The binder covers a surface of the flagellar assembly factor FliW made up of an exposed strand edge, a neighbouring hydrophobic patch and an acidic loop. All structures and binding outcomes here come from computation, and none has been measured.

Target sequence: MTSTNDSVASNVMIHSSNYGDLHPEPHQIYEFVKGMIGFQAIAQYALMPYDDSVFYILHAVGEERSFILIPAEYVQNYSFPIDQDTVEALGVQTPEEVITMLVVNIINDAISVNLRAPVLFSPITQKGCQYIITDSNLPVRHFIQGRGE

Starting minibinder, 73 residues: MSARQRWEYDPENGMWIVTILSLILDPEEQELFAQLQRALARWNSRDPRERRRARRLFLRLADRLRRRRRRRQ

Folding the sequences together gives this model.
Amino acid sequence: MTSTNDSVASNVMIHSSNYGDLHPEPHQIYEFVKGMIGFQAIAQYALMPYDDSVFYILHAVGEERSFILIPAEYVQNYSFPIDQDTVEALGVQTPEEVITMLVVNIINDAISVNLRAPVLFSPITQKGCQYIITDSNLPVRHFIQGRGE
Amino acid sequence: MSARQRWEYDPENGMWIVTILSLILDPEEQELFAQLQRALARWNSRDPRERRRARRLFLRLADRLRRRRRRRQ
């Protein structure tokens, strides 16, 4: 038995064909209480900023599954309901805890975001989920306005 | 100290209403962001040369946007 404490011996490494070898820190690993749409069996993801950009990579631990996310603050006039059961499952104590992101999709040389299924992260509890908004006219393909519209 | 979201509980329906407080980008930041979106759109181009070029451009544009936003803070 070594004299040093090896309680962090299970450091996570992700082998990504798209991003190479990734070494997320423990605070970047989230347990998903509701999985990503179409991939509900995947329980753990790493949320990592993509270098100095405004985008993030959400990558499954142990599988070749990833998403590009953008903070929801880049969308104007965005509001949505969340049920109490989801808030409780995330363990959210105050609104300031929650980070809301949107899945980015690439369509014909443009990107869009899915406003009907925000991805929520609680850094305090290290839990996340993708919440599907079922009774809304929010678009699945929203193009974020840039210069020149 | 700064809230990015506002949450208001509706006990009648058992729902929280979440409102996202949007970022405000000046015109130069809007143009950089638009260019960044276009570069990201080519991230997985089937042409390896175009893919590499798009990824390099993306990182360069992202760094420029970050630097401009820091100068304003």

At the start, the binder's second strand pairs with target residues Y78 to I82, and the following loop meets target E73 and Y74. Its first helix lies over target F55 and I111, and its second faces target D51 and D52. Below, target residues are labelled as such, and all others are the binder's. Each candidate is built from the current lead, initially the starting design.

Candidate 1 alters the binder by E31->Q + N44->Q + L65->K + R69->H. Its predicted grip is greatly loosened. The original helix residues only graze target R147, N18, V54 and Y74, respectively. The variant cannot be placed reliably, and such faint contacts do not explain why.

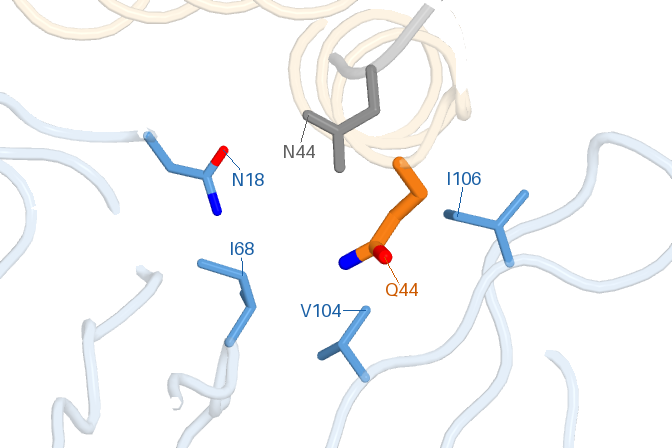
N44->Q near target N18 and I106, with the old side chain gray, the new one orange and target residues blue. In every panel, a dashed line is a polar contact in that particular model; the description keeps to bonds found in a majority of the models.

Note on candidate 2, M15->R + S22->P + L25->F: predicted binding goes far down. In the lead, strand residue M15 rests on target P81 to D83. In the loop, S22 hydrogen-bonds to the backbone of target V75 and L25 brushes target Y74. No dependable pose shows what replaces these contacts.

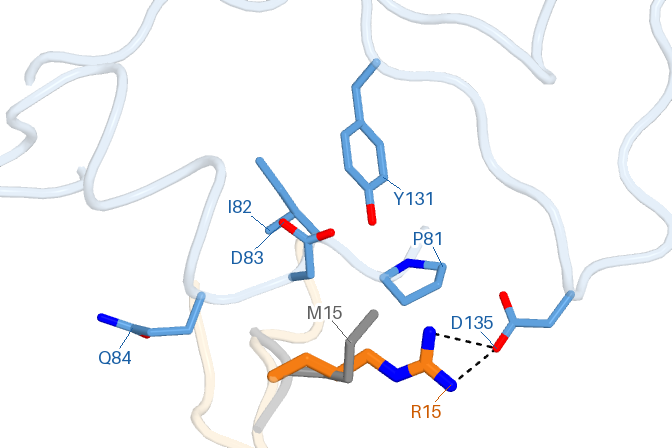
M15->R beside target P81, D83 and D135.

If candidate 3, S22->A + Q30->M + E31->D, goes ahead, the current lead is expected to remain much the better binder. Alanine removes the loop serine's hydroxyl, and the two first-helix positions only skim the area around target R147. The variant's placement is uncertain, leaving the cause open.

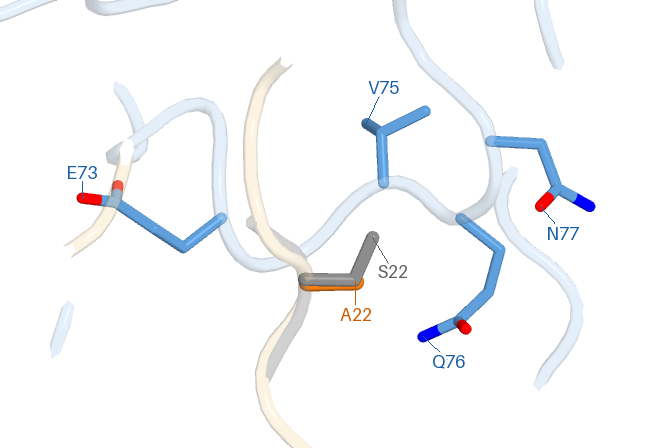
S22->A beside target V75, Q76 and N77.

The model says candidate 4, I17->L + A41->D + A62->D, severely weakens the interface. I17 lies against target P81, A41 against target D109 and A110, and A62 against target S53. No credible pose results, but both aspartates plausibly bring bulk and negative charge too near acidic parts of FliW.

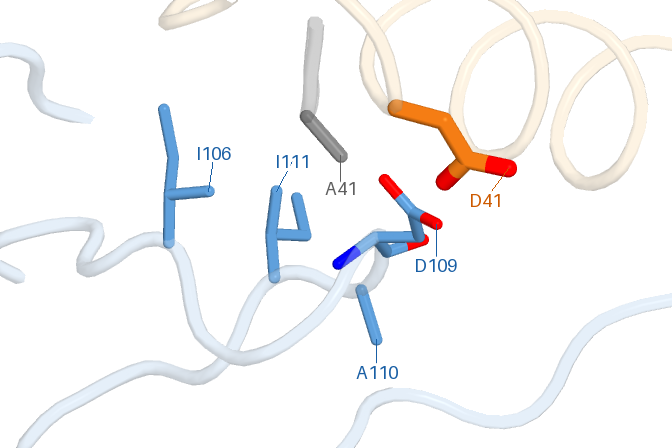
A41->D laid onto the earlier design's pose, near target D109, A110 and I111.

Following M15->R + Q30->E + Q37->L, candidate 5 is predicted to bind more strongly and becomes the current lead. R15 keeps the contact with target P81 and adds a salt bridge to target D135, while E30 forms one with target R147. L37 extends the first helix's packing from target I111 to target F55, I144 and Q145. Matched charges and added hydrophobic packing probably outweigh a lost hydrogen bond from L23 to target Q76, though no swap is isolated.

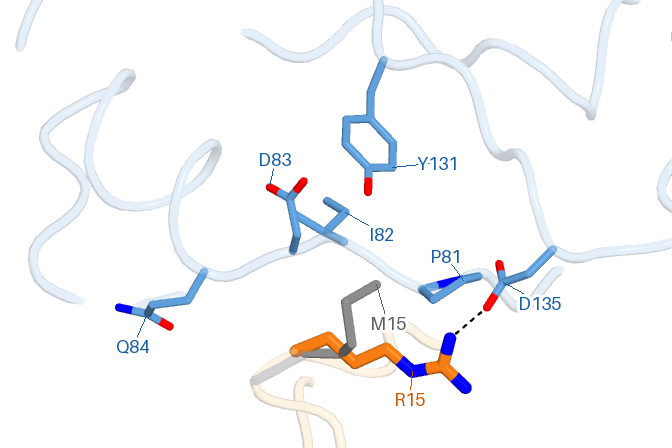
M15->R with target P81, Y131 and D135.

Candidate 6 alters the second strand by W16->I. The modelled grip tightens, and the swap is carried forward. Tryptophan's hydrogen bond to target Q84 and contact with target P95 give way to packing against target Q84 and V87, with backbone pairing to target I82 preserved. Isoleucine suits strands, and its smaller size may help Q5 settle against target P95 and V98.

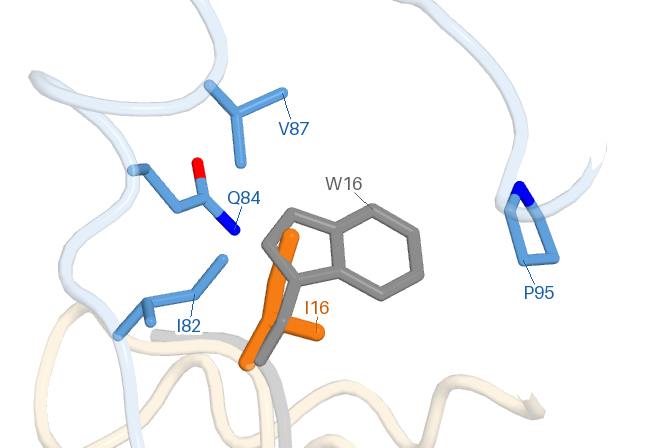
W16->I among target I82, Q84, V87 and P95.

Note on candidate 7, A3->G + L23->I + L25->F + D63->R: predicted binding goes up, making this the current lead. G3 and I23 keep their predecessors' contacts, while F25 adds target Y74 to the existing contact with target R147. D63 has no steady partner, whereas R63 forms a salt bridge with target D52. Aromatic packing and a positive charge facing the acidic loop could both contribute.

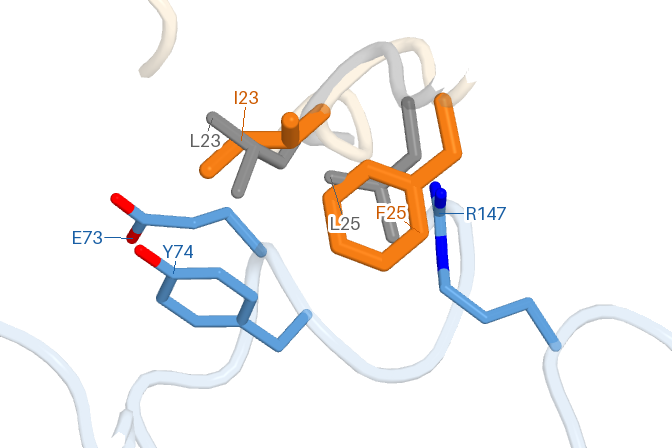
L23->I + L25->F beside target E73, Y74 and R147.

Should candidate 8, S22->P + I23->P + L59->V, go ahead, the current lead stays far ahead in predicted binding. P22 gives up hydrogen bonds to target N77 and R147, and V59 loses hold of target D51. P23 loses the backbone bond to target E73 and packing against target Y74. Proline has no amide hydrogen to donate, which makes position 23 a reasonable suspect.

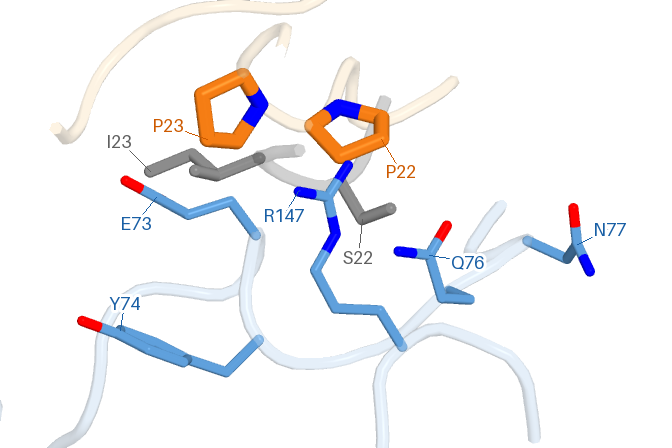
I23->P + S22->P near target E73, Y74, N77 and R147.

According to the model, candidate 9, Q5->V + I16->V + I23->R, weakens the interface. V5 cannot make glutamine's hydrogen bonds to target P95, V98 and T100, and V16 no longer packs against target I82 and V87. R23 gains a salt bridge to target E73, apparently too little compensation, especially as the bridges from R15 and R63 also disappear.

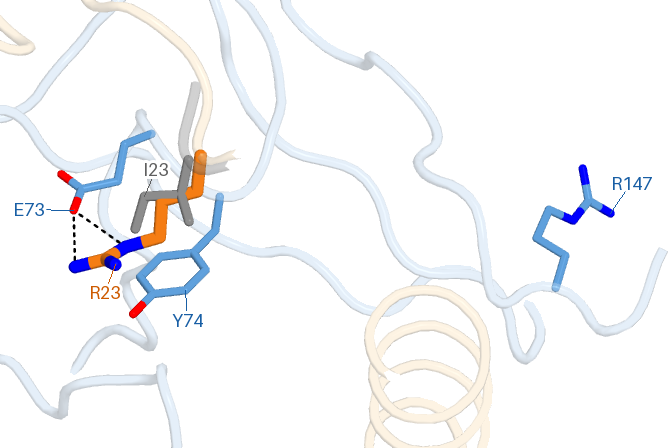
I23->R with target E73, Y74 and R147.

Following Q5->I + I20->L + S22->Y + F25->Q, candidate 10 is expected to bind far more weakly. The swaps replace hydrogen-bonding side chains at 5 and 22, reshape the residue seated on target A72, E73 and T100, and remove the ring against target Y74. Without a trustworthy pose, their effects cannot be traced.

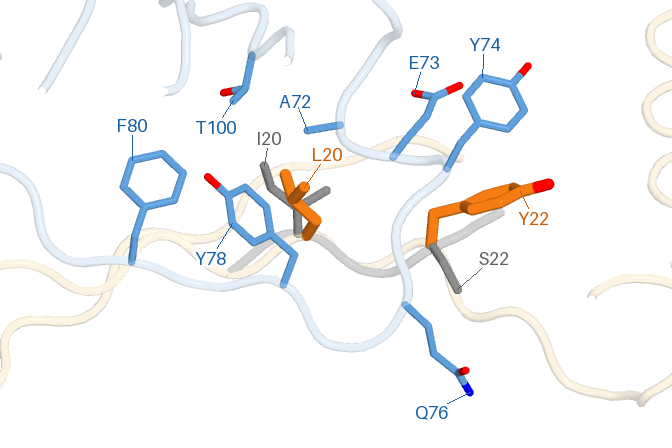
I20->L + S22->Y near target A72, E73, Q76 and T100.

Candidate 11 brings Q5->A + T19->W + N44->K, and the computed grip is much looser. A5 loses the first strand's hydrogen bonds around target V98, and W19 trades a hydrogen bond to target S79 for simple contact. Position 44 has no steady partner before or after. The lost polar bonds are a likely cost.

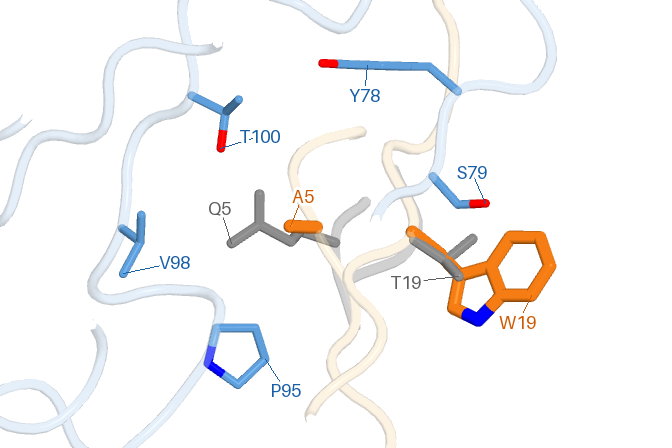
Q5->A + T19->W with target S79, P95, V98 and T100.

Note on candidate 12, I16->V + F33->V + L36->F: predicted binding drops sharply. V16 again keeps only its backbone bond, and V33 falls short of target I70 and R147. F36 adds target V54 to its contact with target F55, but this seemingly cannot make up for the packing lost by the shorter side chains.

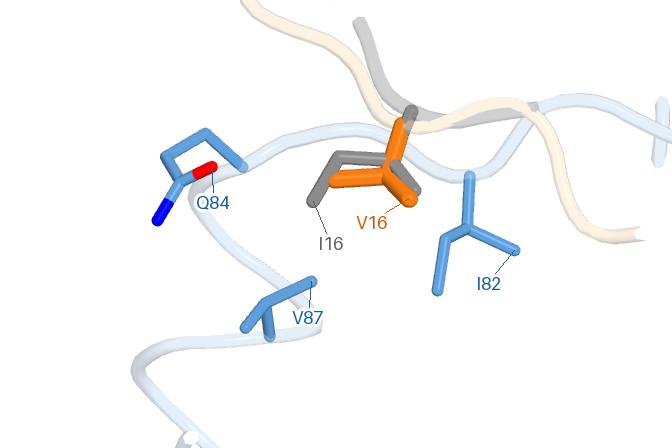
I16->V beside target I82, Q84 and V87.

If candidate 13, I20->T + E30->D + L37->F, goes ahead, the current lead is predicted to be the better binder by far. T20 keeps its backbone pairing but loses packing against target E73 and T100. D30 retains the bridge to target R147, and F37 reaches more of the hydrophobic patch while A41 leaves target A110. A poorly filled site at 20 or crowding at 37 could be responsible.

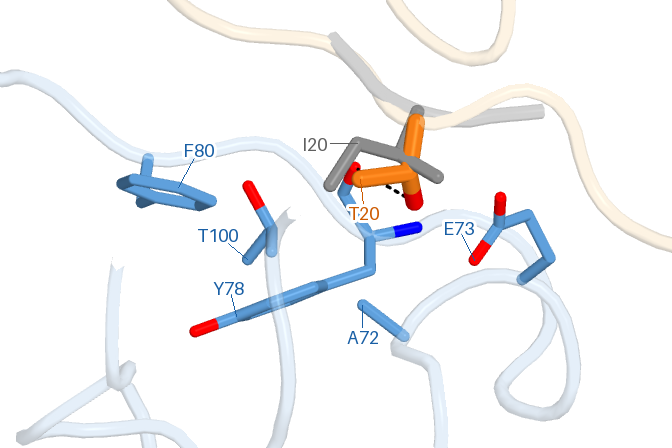
I20->T among target A72, E73, Y78 and T100.

The model says candidate 14, L37->F + L59->F + R66->Y, greatly weakens the interface. F37 again reaches target F55, I70 and I111, and A41 again leaves target A110, suggesting that the ring nudges the helix. F59 adds contact with target Y50, while Y66 forfeits a salt bridge to target D52. Extra aromatic contact appears not to repay these losses.

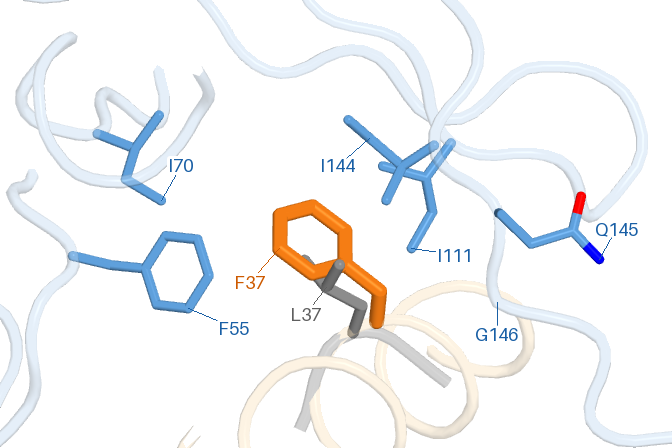
L37->F among target F55, I70, I111 and I144.

Following A62->G, candidate 15 is predicted to bind more weakly. The methyl group resting on target S53 is gone, and neighbouring R63 loses its bridge to target D52. Glycine may also make the second helix less steady.

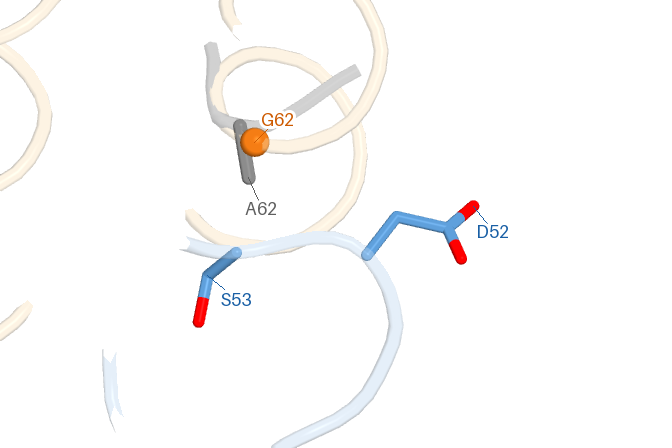
A62->G beside target D52 and S53.

Candidate 16 alters the loop by S22->P. The predicted grip stays about as it was, and the current lead is retained. Proline still rests on target Q76 but drops the hydrogen bonds to target N77 and R147, so these seem dispensable. This points to the other swaps in candidate 8 as the source of its decline.

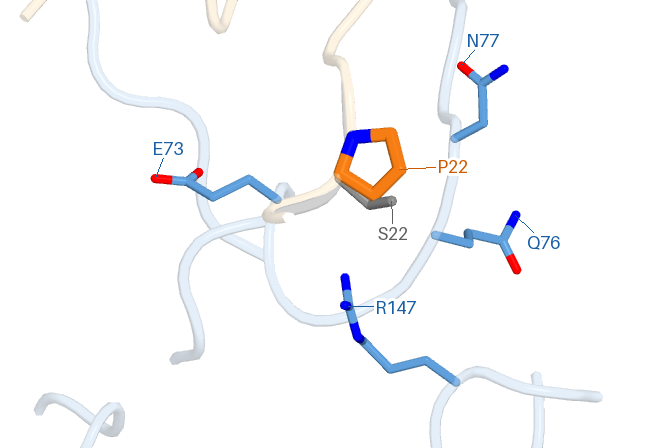
S22->P near target Q76, N77 and R147.

Note on candidate 17, E30->G + F33->L + R63->M: computed binding falls steeply. The swaps remove the charges paired with target R147 and D52, along with the ring against target I70. These losses are plausible causes, though no reliable pose is available to check them.

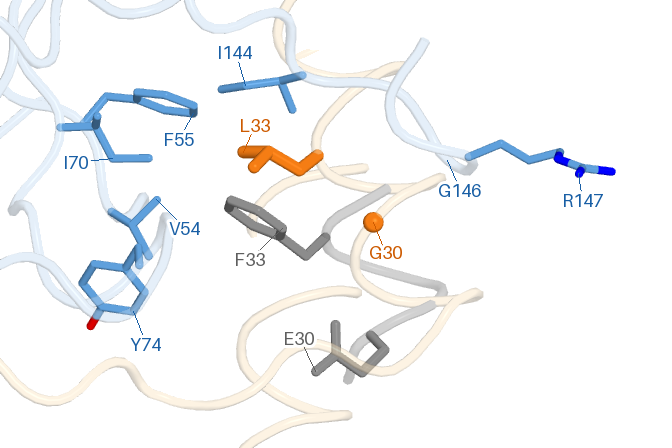
F33->L + E30->G with target I70, Y74 and R147.

If candidate 18, W43->M + N44->A + L59->V, goes ahead, the current lead is expected to be outperformed, so these swaps are kept. M43 preserves contact with target Y50, and A44 packs against target I106 where asparagine has no steady partner. V59 only grazes target D51, which now forms a salt bridge with R55. Smaller side chains may let the helices seat better, but the credit cannot be divided.

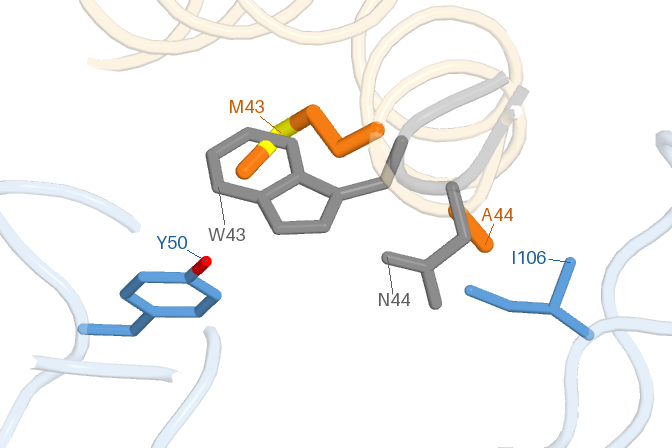
W43->M + N44->A beside target Y50 and I106.

Candidate 18 is the best design overall, combining its own swaps with those of candidates 5, 6 and 7. It has a confidently modelled interface and is predicted to bind far better than the start.

Final sequence: MSGRQRWEYDPENGRIIVTILSIIFDPEEEELFAQLLRALARMASRDPRERRRARRLFVRLARRLRRRRRRRQ

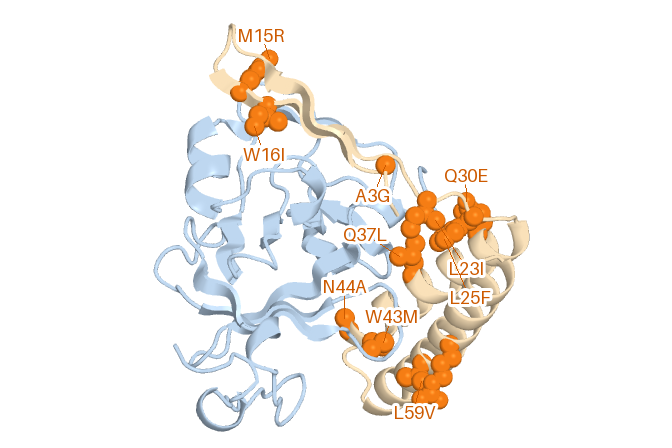
The final complex, with the target pale blue, the binder pale orange and side chains that differ from the start as orange spheres.

The predictions favor a binder that pairs its backbone with target Y78, F80 and I82, using branched hydrophobic residues at 20, 18 and 16. Hydrogen bonds from Q5 and T19 and packing from W7 support this pairing. In the loop, they favor a backbone amide at 23 for target E73 and a ring at 25 for target Y74. The first helix does best with phenylalanine at 33, leucines at 36, 37 and 40 over target F55 and I111, and alanines at 41 and 44. Around the edges, the favored charges are complementary: R15 for target D135, E30 for target R147, and R55, R63 and R66 for target D51 and D52.

The predictions argue directly against glycine at 62. Less certainly, because these come in groups, they disfavor valine at 16, threonine at 20, proline at 23, smaller residues at 33, phenylalanine at 37, nonpolar residues at 5 and aspartates facing FliW's acidic sites. Context also seems to matter: the swaps of candidate 2 fare badly on the starting design, yet all are present in candidate 16, which is predicted to bind about as well as its lead.